Interviewer: The target is a bacterial acyl-CoA thioester hydrolase, with this sequence: MQQLKRSAMSETVFSFPVRVYYEDTDAGGIVYYANYLKFFERARTEWLRALGIEQDLLLSKNVAFVVTQVLMDNKKPAKFNELLTVSSQISTLKQASIVFIQKIHNVAGDLVCSATIKVACVAPQEMKARAIPADITEVLSGGR

The starting nanobody, numbered sequentially along its chain, is: EVQLVESGGGLVQAGGSLRLSCVASGITFSNGFNAWYRQPPGNERDWVATIVGGEEFYADSVKGRFTVSRDNAKNTLYLQMNSLEPEDTATYYCWDLTNDIWGQGTLVTVSS

Predicted complex (target, then binder):
Amino acid sequence: MQQLKRSAMSETVFSFPVRVYYEDTDAGGIVYYANYLKFFERARTEWLRALGIEQDLLLSKNVAFVVTQVLMDNKKPAKFNELLTVSSQISTLKQASIVFIQKIHNVAGDLVCSATIKVACVAPQEMKARAIPADITEVLSGGR
Amino acid sequence: EVQLVESGGGLVQAGGSLRLSCVASGITFSNGFNAWYRQPPGNERDWVATIVGGEEFYADSVKGRFTVSRDNAKNTLYLQMNSLEPEDTATYYCWDLTNDIWGQGTLVTVSS
Repeated sequence: MQQLKRSAMSETVFSFPVRVYYEDTDAGGIVYYANYLKFFERARTEWLRALGIEQDLLLSKNVAFVVTQVLMDNKKPAKFNELLTVSSQISTLKQASIVFIQKIHNVAGDLVCSATIKVACVAPQEMKARAIPADITEVLSGGR
Repeated sequence: EVQLVESGGGLVQAGGSLRLSCVASGITFSNGFNAWYRQPPGNERDWVATIVGGEEFYADSVKGRFTVSRDNAKNTLYLQMNSLEPEDTATYYCWDLTNDIWGQGTLVTVSS
């Protein structure tokens, strides 16, 4: 459906700034690559918060999102004290899962890291997959 | 539709000043990552300056001479260029990271 998304230029992307601290780096002052996953998680959390979705409230209602797959490409190192920008967008929204495309850029606009991250909606008390609540799906489908 | 439109380029003598503008339509700059790049004739596009998270960042070659700023009420990004040198000759582009969109560019020519 090539003509389906004529407005692709304005598809929702969320940006979140992250300062690199010493705790994020190895001895050489370079971000240890696994810590990019933490930056991605903070960005997803803040995006949901901006959409009015409070994950602690969801947890109290036996709803949580858990990461099931990560495909990550490291392009360029990031250093202590750099200000990074994490961009996040949803590439796929299904009944019980979400696929995020997330990227990290430095202040010069270089791509530092990119990832495709799949999350599943679960009922943590039963440790079972469940459908994403309809009100959340509605918010995420609006791309706001 | 989403567009970035640069203006303010032109011919200026070395030592002179220019102020470039980039007006956004279809999006709001707000507190996002916005940047200026330049492409000298026959060369690759180089980073010039970024404004993000309330902070300004500059390439070493322009530090102290150029100032990036943003007026959210006018939805406009600016680049104030002072003490221009012939090496500053380039097409200048505005970029919005969030939407990954570039302007068409505005040519700056600095004559000796």

Designer: All the structures and effects here are computational predictions, judged at the binding interface rather than measured.

Interviewer: The first design is Asn99Leu, in the nanobody's CDR3, where the asparagine has no lasting contact with the target. What happens?

Designer: Computed binding goes down, and the nanobody can no longer be placed reliably. The contacts don't explain why. The starting sequence remains the working design.

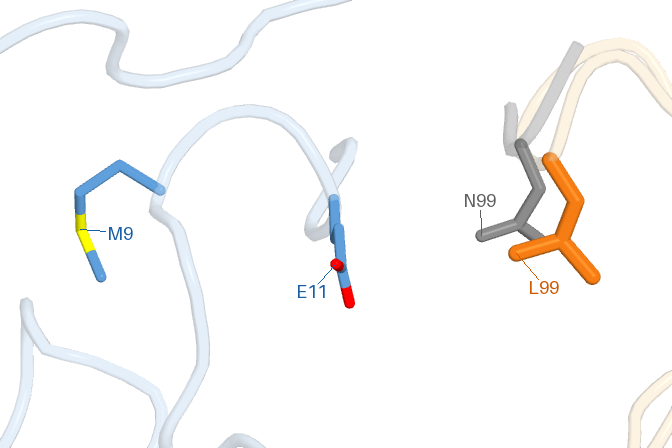
Asn99Leu near target Met9 and Glu11, with the old side chain gray, the new one orange and target residues blue. Each close-up shows one of several predicted models, with close polar atoms joined by dashes; the discussion ignores those that don't recur across predictions.

Interviewer: In CDR2, Phe57 rests against the target's Leu83 and Val107. What does Phe57Leu do?

Designer: It is predicted to impair binding severely, leaving the docking uncertain. Leucine is still hydrophobic, but may lack the broad, flat face needed to cover both residues.

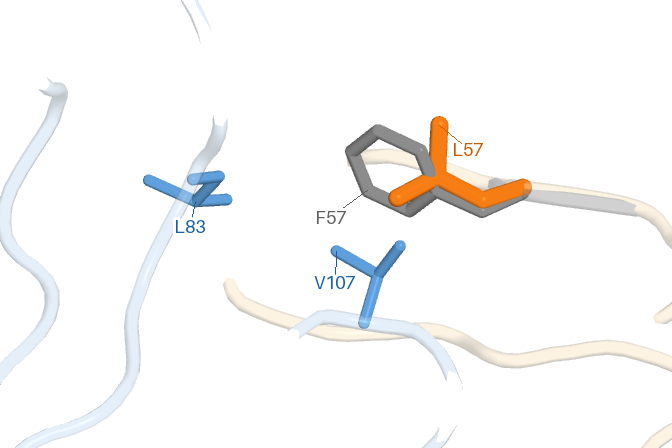
Phe57Leu, overlaid on the earlier pose, with target Leu83 and Val107.

Interviewer: Val52, also in CDR2, only grazes target Leu83 and Thr85. How about Val52Arg?

Designer: Computed binding falls sharply, and no dependable arrangement emerges. A long, charged side chain is probably hard to accommodate beside the nonpolar Leu83.

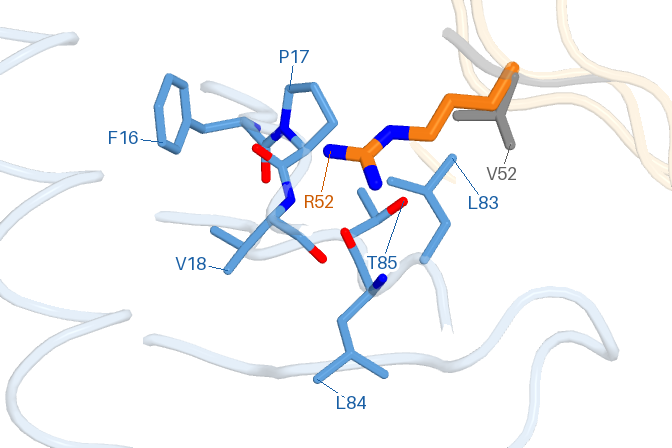
Val52Arg, overlaid on the earlier pose, with target Phe16, Pro17, Val18, Leu83, Leu84 and Thr85.

Interviewer: Take Phe33Tyr together with Phe57His. Phe33, in CDR1, lies against target Val107 and Gly109, while Phe57 covers Leu83 and Val107.

Designer: The pair is predicted to be harmless, with no clear gain, so it isn't kept. Tyr33 contacts target Thr85 and Val107 and hydrogen-bonds to the backbone of Asn106, Val107 and Gly109. His57 keeps Val107 but loses Leu83. Gains at one position may offset losses at the other, though the effects can't be separated.

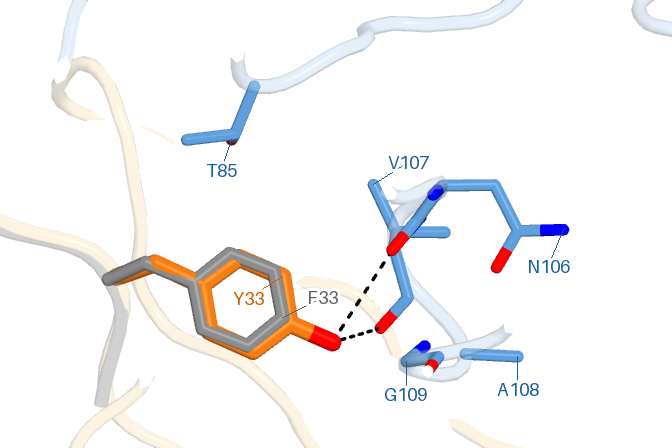
Phe33Tyr with target Thr85, Asn106, Val107, Ala108 and Gly109.

Interviewer: And Phe57Val, replacing that same ring over target Leu83 and Val107?

Designer: It is predicted to be very harmful, and the complex has no trustworthy geometry. Valine is shorter than leucine and likely covers even less of the patch.

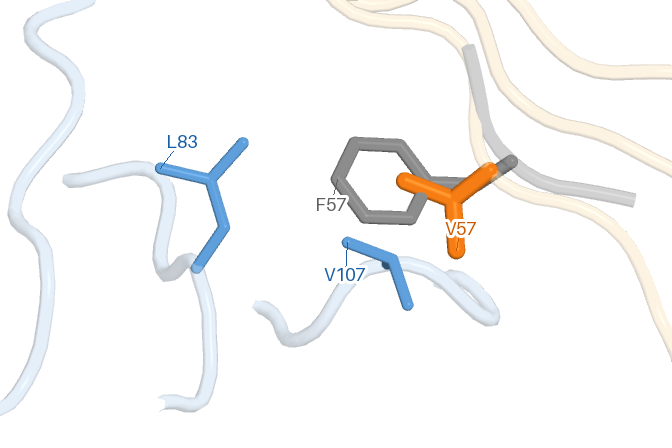
Phe57Val with target Leu83 and Val107.

Interviewer: Suppose Phe57Leu comes with Thr98Trp. Besides Phe57's contacts, that involves Thr98 in CDR3, which touches target Val13 and hydrogen-bonds to Ser15.

Designer: Computed binding drops steeply, with the nanobody's position unresolved. Tryptophan lacks the hydroxyl of threonine and is much bulkier, but Phe57Leu alone already gives a large predicted loss, so this says little about position 98.

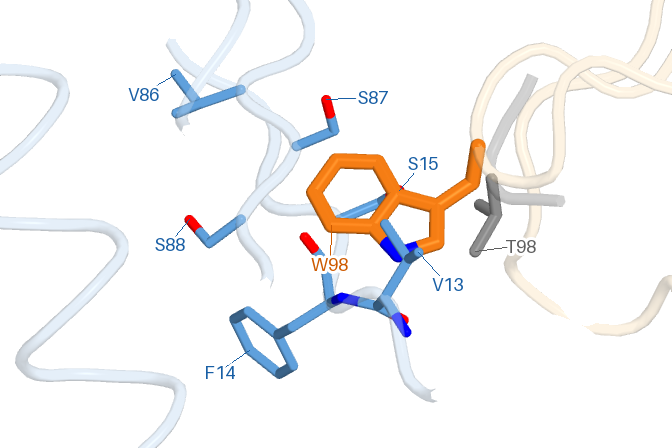
Thr98Trp, overlaid on the earlier pose, with target Val13, Phe14, Ser15, Val86, Ser87 and Ser88.

Interviewer: Trp95, in CDR3, sits against target Gly109. What comes of Trp95His?

Designer: The mutation is predicted to impair binding greatly, and the docking becomes unreliable. Histidine may fit these surroundings poorly, but one contact with a glycine doesn't establish why.

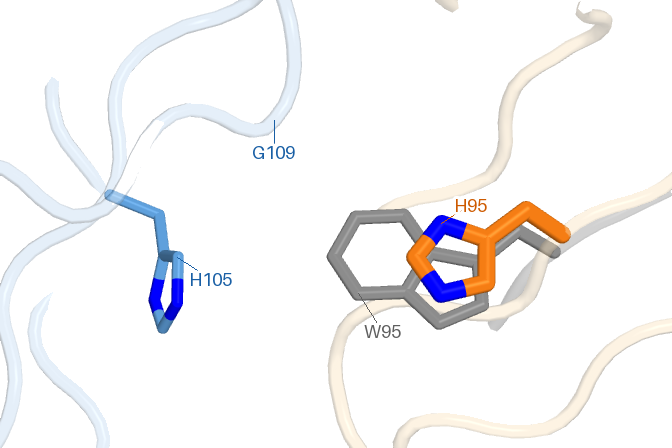
Trp95His with target His105 and Gly109.

Interviewer: What about Glu55Gln with Ile101Pro? Glu55, in CDR2, forms a salt bridge with target Arg19, and Ile101, in CDR3, has no regular partner on the target.

Designer: Together they are predicted to be very harmful, and give no credible placement. Glutamine lacks the charge for the salt bridge, while proline could distort the CDR3 backbone. Either or both could be responsible.

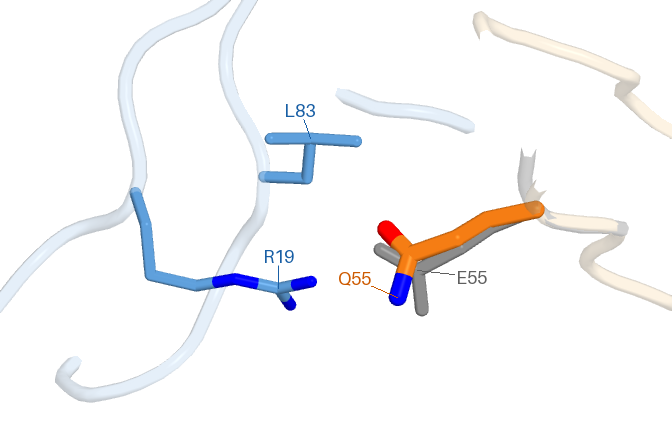
Glu55Gln, overlaid on the earlier pose, with target Arg19 and Leu83.

Interviewer: Another design combines Thr50Lys and Leu97Met. Thr50, in CDR2, hydrogen-bonds to the backbone of target Val107, and Leu97, in CDR3, leans on target Thr85 and His105.

Designer: Computed binding goes down a long way, and how the proteins meet is unclear. Lysine may be too long to replace threonine's close hydrogen bond, and flexible methionine may fit less snugly than leucine. Neither mutation can be blamed individually.

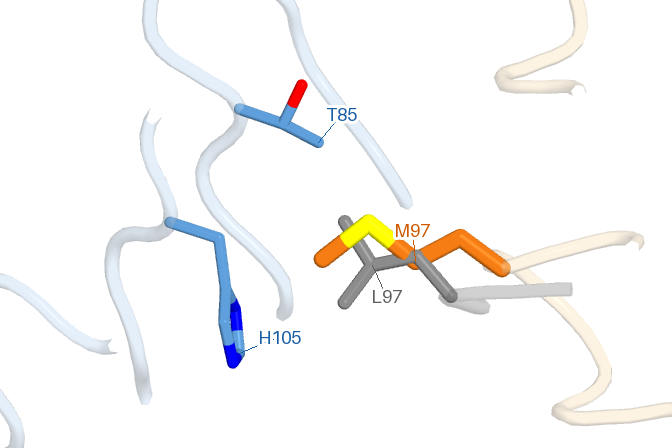
Leu97Met with target Thr85 and His105.

Interviewer: How does Glu55His fare on its own, at the salt bridge to target Arg19?

Designer: It is predicted to impair binding. His55 settles against target Leu83 and the salt bridge disappears. The new contact apparently doesn't make up for the lost attraction between opposite charges.

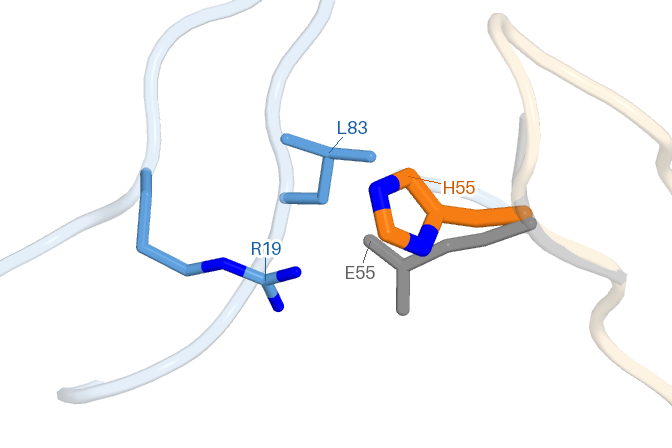
Glu55His with target Arg19 and Leu83.

Interviewer: And if Arg19's partner becomes hydrophobic, with Glu55Val?

Designer: Computed binding goes down, and the pose is doubtful. Neither valine nor histidine offers a negative charge, which suggests that charge is what glutamate contributes.

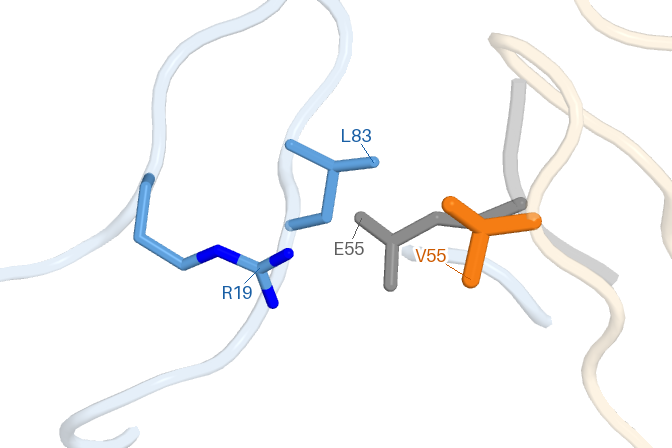
Glu55Val with target Arg19 and Leu83.

Interviewer: What does Phe57Lys do in place of the ring on target Leu83 and Val107?

Designer: It is predicted to be very harmful, with no well-defined complex. Lysine brings a flexible chain and a positive charge to a hydrophobic patch near target Arg19, probably a poor match on both counts.

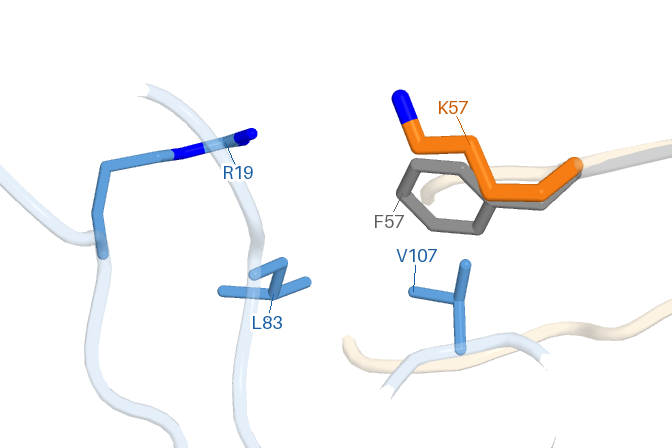
Phe57Lys, overlaid on the earlier pose, with target Arg19, Leu83 and Val107.

Interviewer: The working design is still the original. Consider Trp95Ser with Ile101Leu, where Trp95 touches target Gly109 and Ile101 has no consistent contact.

Designer: This pair is predicted to improve binding, and becomes the working design. Neither new residue holds a contact with the target, but the nanobody shifts. Its Phe33 leaves target Val107 and picks up Thr85 and His105, both of which its Leu97 loses. The benefit looks indirect, perhaps because a much smaller residue at 95 lets the loops resettle, but neither mutation can be credited alone. Tryptophan is evidently dispensable in this combination.

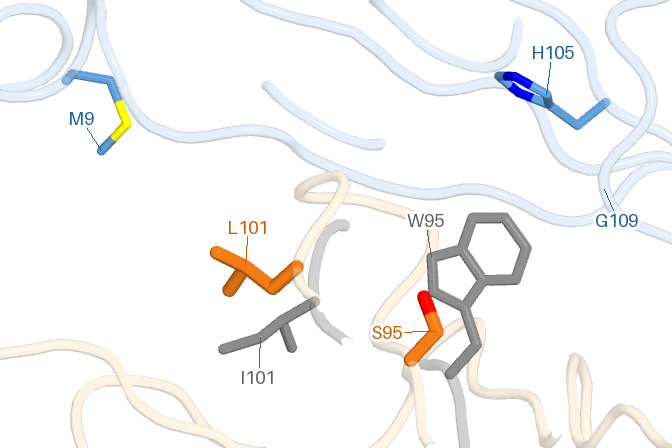
Trp95Ser and Ile101Leu with target Met9, His105 and Gly109.

Interviewer: On that background, Phe33 lies against target Thr85 and His105. What does Phe33His do?

Designer: Computed binding goes up, and the mutation joins the working design. The pose moves again. His33 touches target Thr85 and Val107, hydrogen-bonding to Thr85 and to the backbone of Val107, while the nanobody's Leu97 regains Thr85 and His105. A smaller ring with polar nitrogens seems to suit this partly polar spot, and may leave room for Leu97.

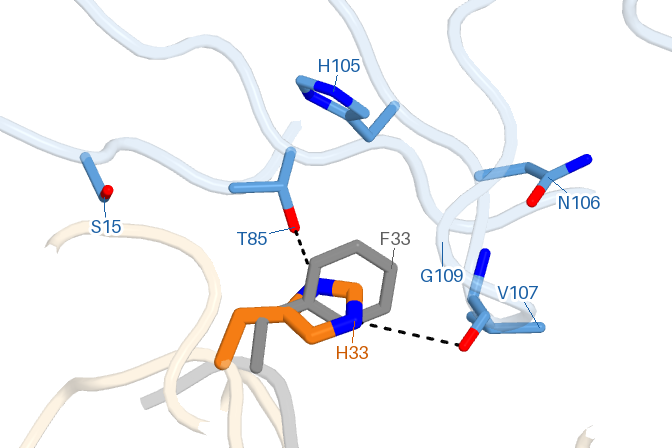
Phe33His with target Ser15, Thr85, His105, Asn106, Val107 and Gly109.

Interviewer: Phe57 still covers target Leu83 and Val107. How does Phe57Arg turn out?

Designer: It is predicted to impair binding heavily, and the docking is no longer convincing. As with lysine, a positive charge probably suits neither the hydrophobic patch nor nearby target Arg19. The only replacement tolerated so far is histidine, alongside Phe33Tyr, which hints that an aromatic ring matters.

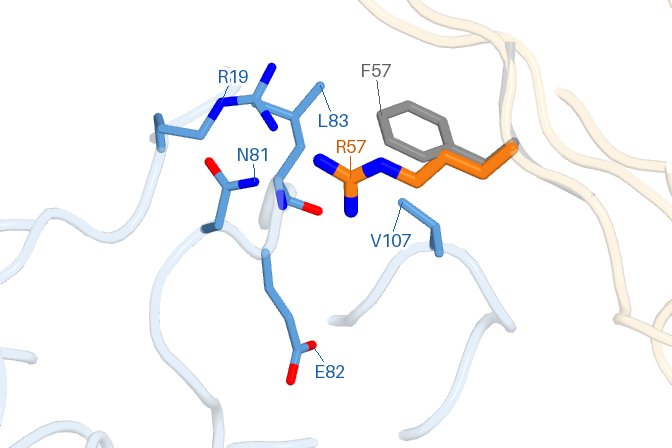
Phe57Arg, overlaid on the earlier pose, with target Arg19, Asn81, Glu82, Leu83 and Val107.

Interviewer: Val52 now just brushes target Leu83, Thr85 and Val107. What about Val52Ile?

Designer: That is predicted to be helpful, so it enters the working design. With a shift in pose, Ile52 makes firm contact with target Leu83. One extra carbon likely closes a gap while keeping the side chain branched and nonpolar, unlike the earlier arginine.

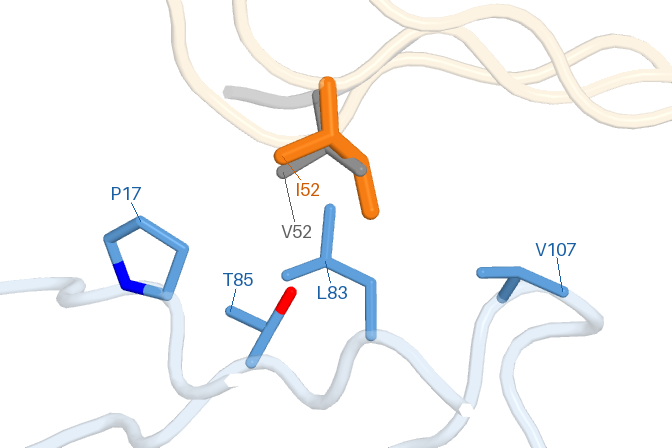
Val52Ile with target Pro17, Leu83, Thr85 and Val107.

Interviewer: Thr50 both rests on target Val107 and hydrogen-bonds to its backbone. What follows from Thr50Ile?

Designer: Computed binding goes down sharply, so the mutation is left out. Ile50 still touches Val107 but has no hydroxyl for the hydrogen bond, and the nanobody moves. Its framework residue Trp47 loses a hydrogen bond to the Val107 backbone, and its His33 stops resting on Val107. Its Tyr37 trades a bond to the target's Ala108 backbone for one to that of Val107, while its Ile52 picks up target Ser15 and Phe16. Threonine's hydroxyl probably helps hold this whole network in register.

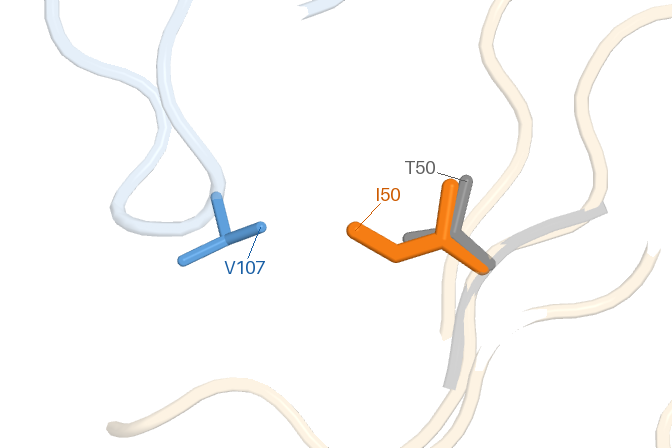
Thr50Ile with target Val107, the old binder overlaid on the new pose.

Interviewer: Which design comes out best overall?

Designer: The one carrying Phe33His, Val52Ile, Trp95Ser and Ile101Leu. Its computed binding is far above that of the starting nanobody, and its interface is predicted with confidence. Its sequence is: EVQLVESGGGLVQAGGSLRLSCVASGITFSNGHNAWYRQPPGNERDWVATIIGGEEFYADSVKGRFTVSRDNAKNTLYLQMNSLEPEDTATYYCSDLTNDLWGQGTLVTVSS

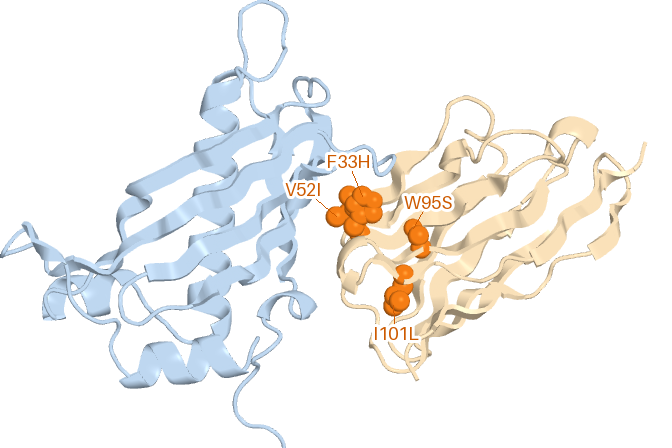
The whole final complex, with the target pale blue, the nanobody pale orange and the side chains that differ from the start as orange spheres.

Interviewer: What does this target want from a binder?

Designer: The predictions favor hydrogen bonds to the backbone of the target's loop at Val107 and Ala108. The nanobody supplies them through framework Tyr37 and Trp47 and the small hydroxyl-bearing Thr50. Beside these, they favor hydrophobic cover: an aromatic ring at binder position 57, preferably phenylalanine, over target Leu83 and Val107, and isoleucine at 52 against Leu83.

The polar target residues are best met by histidine at binder position 33, bonding to Thr85, and glutamate at 55, pairing with Arg19. In CDR3, Leu97 covers target Thr85 and His105, and Thr98 meets target Val13 and Ser15, though neither is changed on its own. Ser95 and Leu101 are favored as a pair, apparently indirectly.

The predictions argue against positive charge at binder positions 52 and 57, aliphatic replacements for the ring at 57, removing the negative charge at 55, and giving up the hydroxyl at 50. They also disfavor histidine at 95 and leucine at 99, for reasons the contacts leave open.